# Substitutions in a minibinder against a SnoaL-like protein

The target is a SnoaL-like domain-containing protein from Pseudomonadota.

Target sequence: MRNTLRNFSFILLCATAGMVQAADDAKAVVEGYMAAWNAHDVDKAASFLAEDAVYFDATVGTPQKGRVAARDNVIKVFVGAVPDLTWKMTSEPIVSPDGIAFQWEFAGNNSGAWSAETPATNKPLKFEGVSFVRVKDGKITYQGDYYDALGFNKQLGW

Starting minibinder: EPTLKELAREARRLLREIRRVRRSGDDPEKARRLFRQARRVAQRIADRSDDPGLRFVLQIKLAAFQ

The structures and binding effects described here, however plausible, are computed and have not been measured.

## Tyrosine in place of Phe56

In the model, tyrosine in place of Phe56 makes the binder less sticky toward the target. The original phenylalanine, on the binder's third helix, nestles against target Val60, Phe78, Trp114 and Phe152. Tyrosine adds a hydrogen bond to target Asp57 but leaves Trp114 and Phe152, and neighboring binder residues lose contacts too. The polar bond probably cannot repay the lost aromatic packing. The starting design remains the incumbent, the best so far.

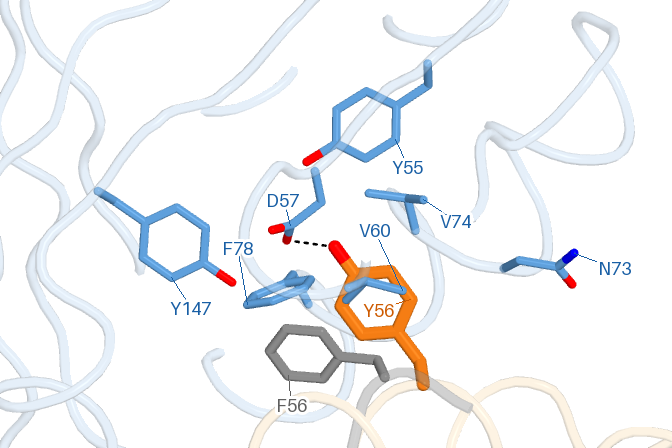
Tyrosine in place of Phe56 near target Asp57, Val60 and Phe78, with the old side chain gray, the new one orange and target residues blue. Each close-up shows one of several predicted models, with close polar atoms joined by dashes; a bond that most other predictions lack is treated as absent in the text.

## Glutamates in place of Gly53 and Arg55

The variant with glutamates in place of Gly53 and Arg55 is predicted to bind far less strongly than the incumbent. On the third helix, Gly53 grazes target Val77, Trp114 and Ser115, while Arg55 has no lasting partner. No reliable bound structure emerges. A charged side chain may fit poorly where glycine sat, but the two effects cannot be separated.

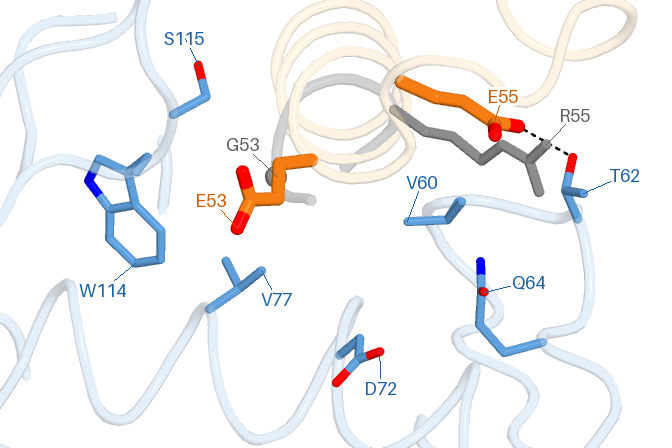
Glutamates in place of Gly53 and Arg55, with target Asp72, Val77, Trp114 and Ser115.

## Methionine in place of Glu1, asparagine in place of Ile60

Methionine in place of Glu1, with asparagine in place of Ile60, lowers the binder's predicted potency. The terminal position engages the target in neither form. Ile60, on the third helix, rests against target Thr59, Tyr147, Phe152 and Trp158, and has a backbone hydrogen bond to Asn153. Asparagine gains hydrogen bonds to Tyr147 and Asn153 but loses Trp158, making it the likelier, though unproven, cause.

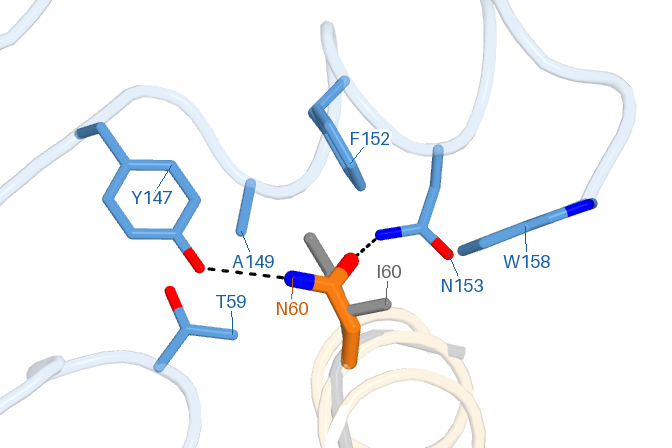
Asparagine in place of Ile60, with target Tyr147, Phe152, Asn153 and Trp158.

## Tryptophan in place of Gly53

As for tryptophan in place of Gly53, the binder is expected to hold the target far more loosely. The modelling yields no trustworthy complex. Even glycine brushes target Val77 and Trp114, so there is probably no room for an indole ring.

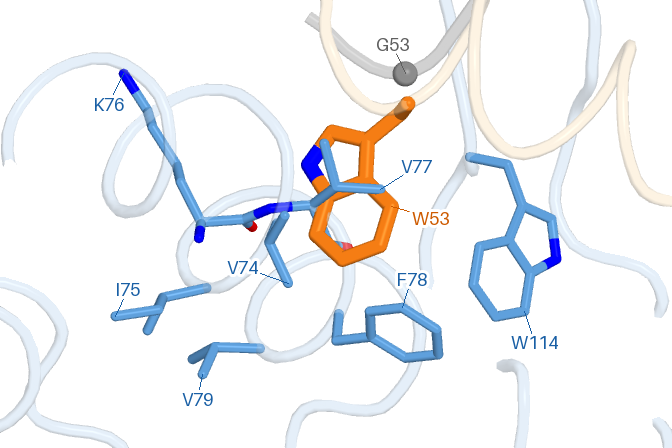
Tryptophan in place of Gly53, laid onto the earlier design's pose, with target Val77, Phe78 and Trp114.

## Lysine in place of Arg22

In the prediction, lysine in place of Arg22 leaves the binder about as sticky as before. Neither side chain, on the first helix, makes sustained contact with the target, and the positive charge is preserved. The incumbent stays.

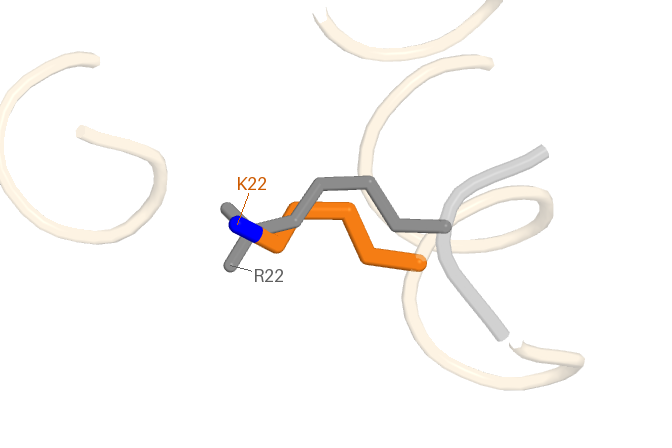
Lysine in place of Arg22, with no target residue close enough to draw.

## Valine in place of Ala63

The variant with valine in place of Ala63 seems, by computation, to bind about as strongly as the incumbent. Alanine, near the end of the third helix, only skims target Thr59 and Ala149. Valine reaches target Leu150, but binder Asp51 loses target Ser115 and binder Ile60 loses target Tyr147. Gain and losses may cancel, and alanine stays.

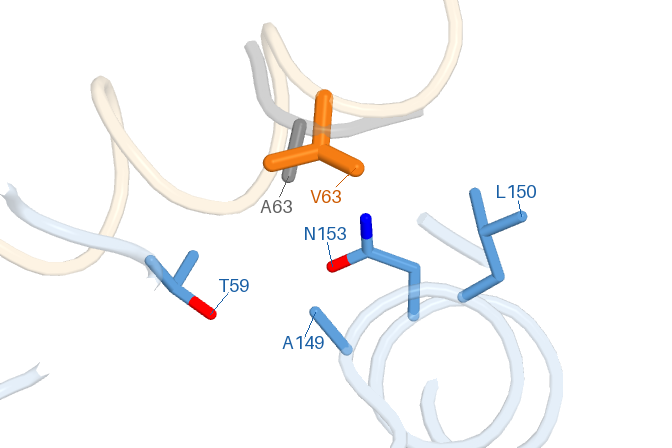
Valine in place of Ala63, with target Thr59, Ala149 and Leu150.

## Leucine in place of Gln43, lysine in place of Pro52

Leucine in place of Gln43, with lysine in place of Pro52, is predicted to make the binder less potent. On the second helix, leucine makes a glancing contact with target Thr62 where glutamine had no steady partner. Pro52, at the start of the third helix, lies against target Val77, whereas lysine lies against Asp72 and Asn73. Losing proline's rigid, nonpolar ring may be the cost, though the pairing leaves this open.

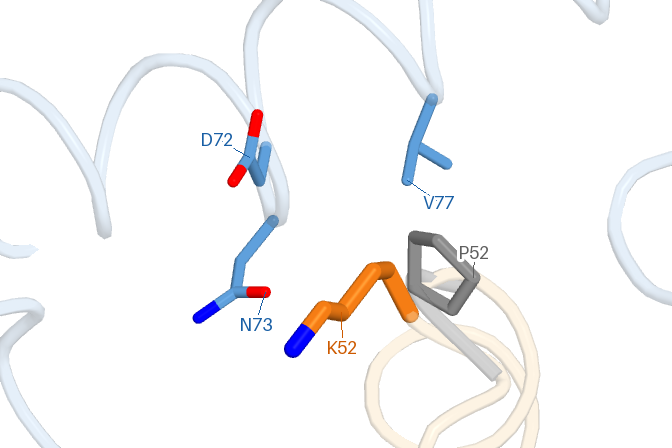
Lysine in place of Pro52, with target Asp72, Asn73 and Val77.

## Glutamate in place of Asp51, tyrosine in place of Leu54

With glutamate in place of Asp51 and tyrosine in place of Leu54, modelled binding is looser. Asp51, in the loop before the third helix, touches target Ser115 and hydrogen-bonds to the backbone of Ala116, while Leu54 just grazes Ser115. The variant has no dependable docked position. Either larger side chain could crowd this target loop.

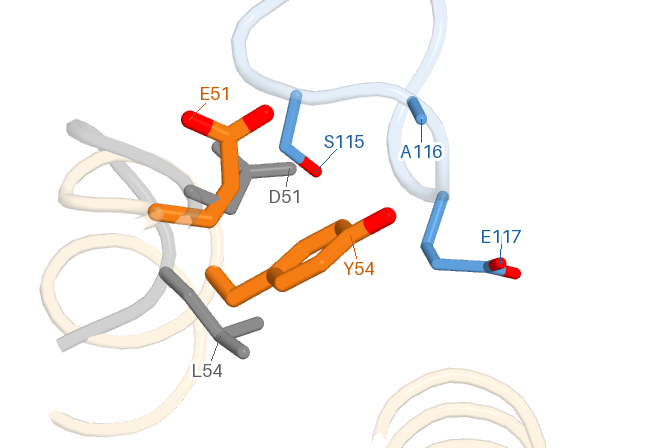
Glutamate in place of Asp51 and tyrosine in place of Leu54, with target Ser115, Ala116 and Glu117.

## Glutamate in place of Pro52

In the model, glutamate in place of Pro52 makes the binder far less sticky. No credible complex remains to inspect. The substitution removes the ring that meets target Val77 and may bring a negative charge near target Asp72. Repulsion there could explain why it fares worse than the lysine-bearing variant.

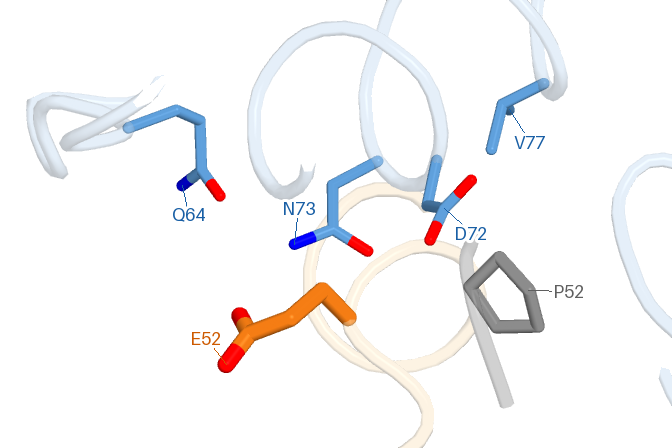
Glutamate in place of Pro52, with target Asp72, Asn73 and Val77.

## Glutamine in place of Ile60

The variant with glutamine in place of Ile60 is predicted to bind about as strongly as the incumbent. Like asparagine, glutamine hydrogen-bonds to target Tyr147 and Asn153, but it keeps both Phe152 and Trp158 while giving up Thr59. Its extra methylene plausibly lets it combine polar bonds with packing. With no clear gain, isoleucine stays.

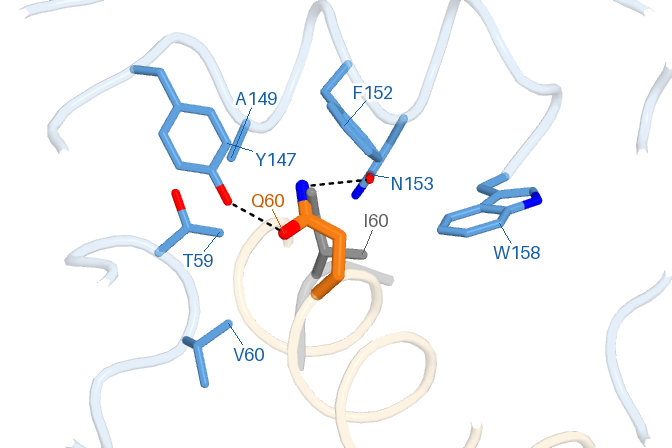
Glutamine in place of Ile60, with target Tyr147, Phe152, Asn153 and Trp158.

## Asparagine in place of Pro52, glutamate in place of Phe56

Asparagine in place of Pro52, with glutamate in place of Phe56, sharply reduces predicted potency. The binder's placement becomes uncertain. Both substitutions put polar groups where rings met hydrophobic target residues, Val77 for proline and an aromatic cluster for phenylalanine, so either could be responsible.

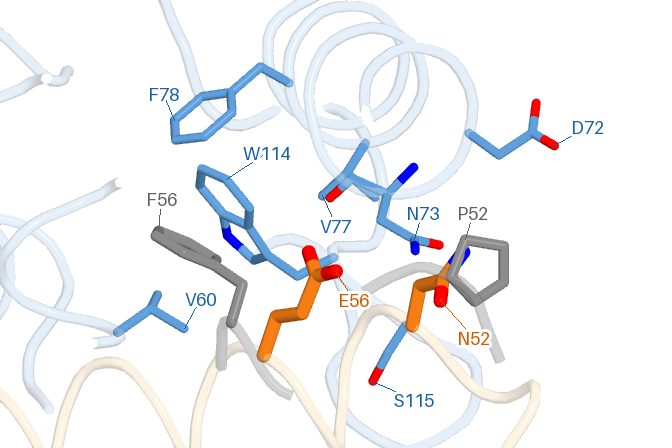
Asparagine in place of Pro52 and glutamate in place of Phe56, laid onto the earlier design's pose, with target Val77, Phe78 and Trp114.

## Tryptophan in place of Phe56, serine in place of Ala63

For tryptophan in place of Phe56 and serine in place of Ala63, the prediction is looser binding. Serine adds a hydrogen bond to target Asn153. Tryptophan keeps target Val60 and Phe78 but trades Trp114 and Phe152 for Tyr55 and Asp57, and binder Ile60 loses target Tyr147. The resemblance to tyrosine suggests that larger rings sit differently here, although serine may contribute.

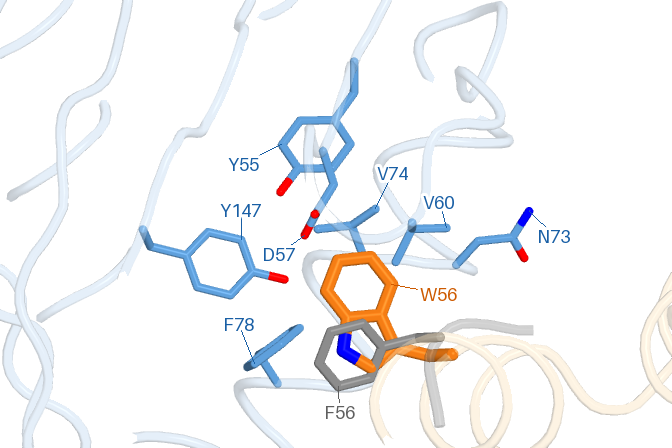
Tryptophan in place of Phe56, with target Tyr55, Asp57, Val60 and Phe78.

## Arginine in place of Lys61

In the calculation, arginine in place of Lys61 makes the binder stickier. Both residues lean from the third helix onto target Trp158, while the variant loses binder Asp51's packing against target Ser115 and binder Ile60's against target Thr59. The contacts do not explain the gain, though a flat guanidinium group can stack well on tryptophan. This variant becomes the incumbent.

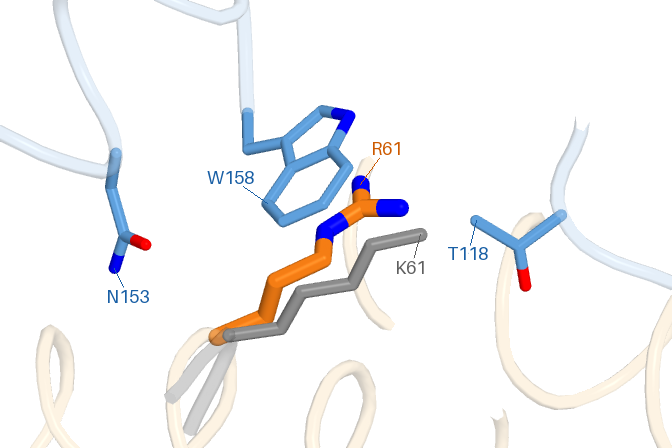
Arginine in place of Lys61, with target Thr118, Asn153 and Trp158.

## Asparagine in place of Ile60

The variant with asparagine in place of Ile60, now without the terminal methionine, is expected to bind less strongly than the new incumbent. Asparagine again hydrogen-bonds to target Tyr147 and Asn153, but loses Ala149, Trp158 and the backbone bond to Asn153. Since glutamine was tolerated, short reach seems a likelier problem than polarity alone.

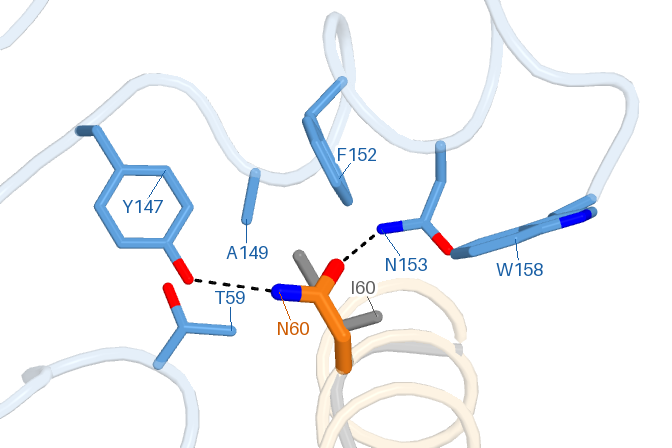
Asparagine in place of Ile60, with target Tyr147, Ala149, Asn153 and Trp158.

## Lysine in place of Arg19, valine in place of Ala64

Lysine in place of Arg19, with valine in place of Ala64, raises predicted potency. On the first helix, arginine hydrogen-bonds to the backbones of target Gly157 and Trp158; lysine keeps the latter bond and also lies against Trp158. On the third helix, alanine scarcely reaches target Leu150 and Asn153, while valine fits against both and Ala149. Binder Ile60 loses target Ala149 and Trp158, but the new packing may outweigh this. Neither substitution can be credited alone, and both are carried forward.

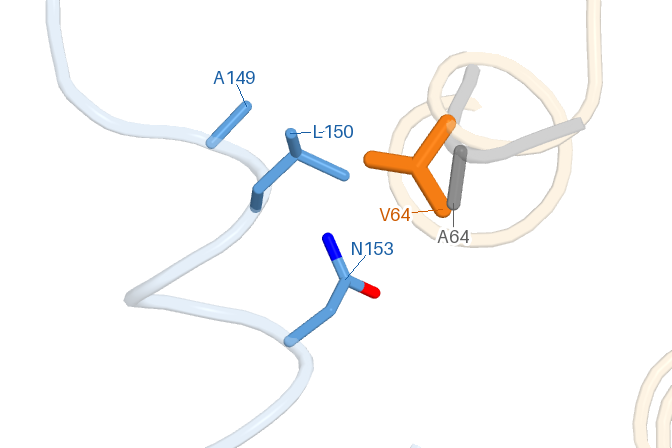
Valine in place of Ala64, with target Ala149, Leu150 and Asn153.

## Phenylalanine in place of Ala8, leucine in place of Phe56

With phenylalanine in place of Ala8 and leucine in place of Phe56, computed binding is far looser. Position 8, on the first helix, touches target Glu117 in either form. Leucine keeps target Phe78 and gains Val77 but loses Val60, Trp114 and Phe152, and contacts shift elsewhere too. It probably underfills the aromatic site, though added bulk at position 8 may also hurt.

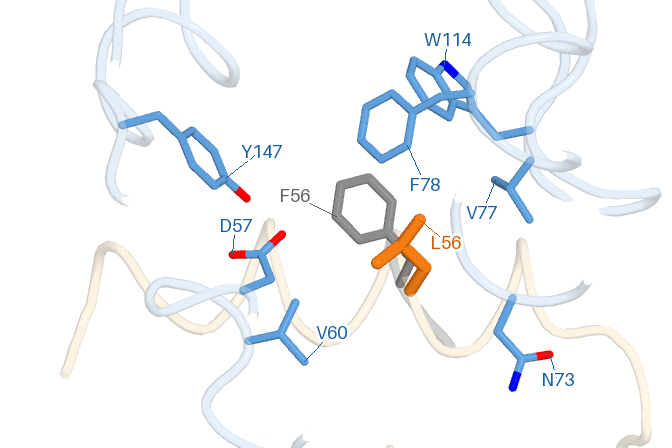
Leucine in place of Phe56, with target Val60, Val77, Phe78 and Trp114.

## Leucine in place of Arg12

In the model, leucine in place of Arg12 makes the binder stickier. This first-helix arginine formed a salt bridge with target Glu117 in the starting design, but in the incumbent it hydrogen-bonds to that residue's backbone. Leucine instead settles against target Glu117 and Thr118. Binder Ile60 regains target Trp158, while binder Leu54 loses target Glu117. Nonpolar packing may suit this loop better than a flexible arginine's hydrogen bond, and leucine is kept.

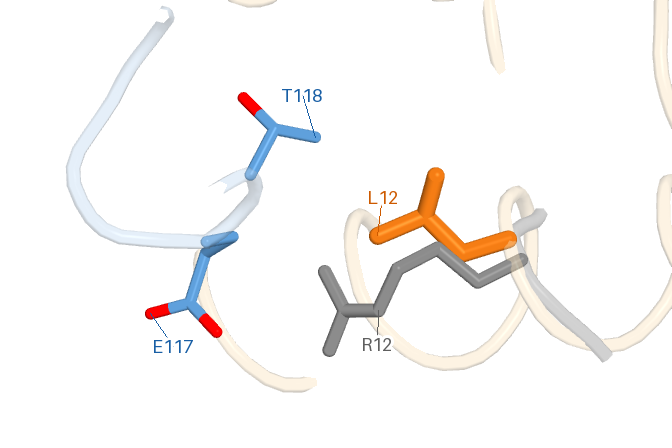
Leucine in place of Arg12, with target Glu117 and Thr118.

## The resulting design

The best design overall carries Leu12, Lys19, Arg61 and Val64. It is predicted to bind far more strongly than the starting design, with a confidently modelled interface.

Final minibinder: EPTLKELAREALRLLREIKRVRRSGDDPEKARRLFRQARRVAQRIADRSDDPGLRFVLQIRLAVFQ

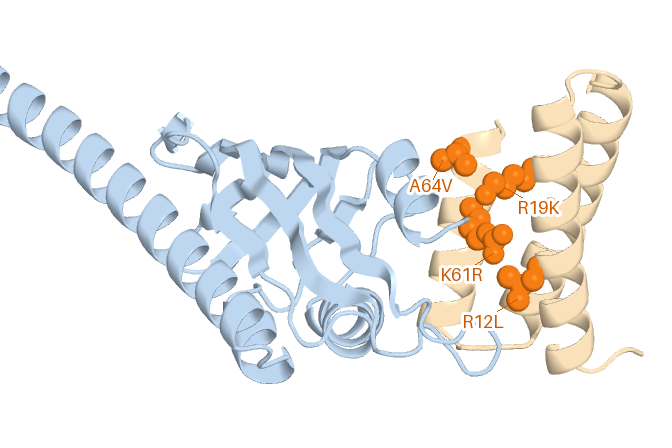
The final complex, with the target pale blue, the binder pale orange and side chains that differ from the start as orange spheres.

## What this target wants from a binder

The predictions favor a third helix anchored by phenylalanine at binder position 56, against target Val60, Phe78, Trp114 and Phe152. Binder Val57 extends this hydrophobic face to target Trp114, Thr118 and Trp158. Position 60 favors isoleucine or glutamine, long enough to pack among the target's aromatic rings, and position 52 favors proline against target Val77.

Around this core, the models favor binder Arg61 on target Trp158 and binder Leu12 on target Glu117 and Thr118, with binder Arg9 supplying a salt bridge to Glu117. Binder Lys19, by target Trp158, and Val64, by target Ala149, Leu150 and Asn153, are favored as a pair.

The predictions argue against bulk at Gly53, negative charge at position 52, asparagine at position 60 and every tested replacement for Phe56. They also caution against giving up aromatic packing at the core to gain a hydrogen bond.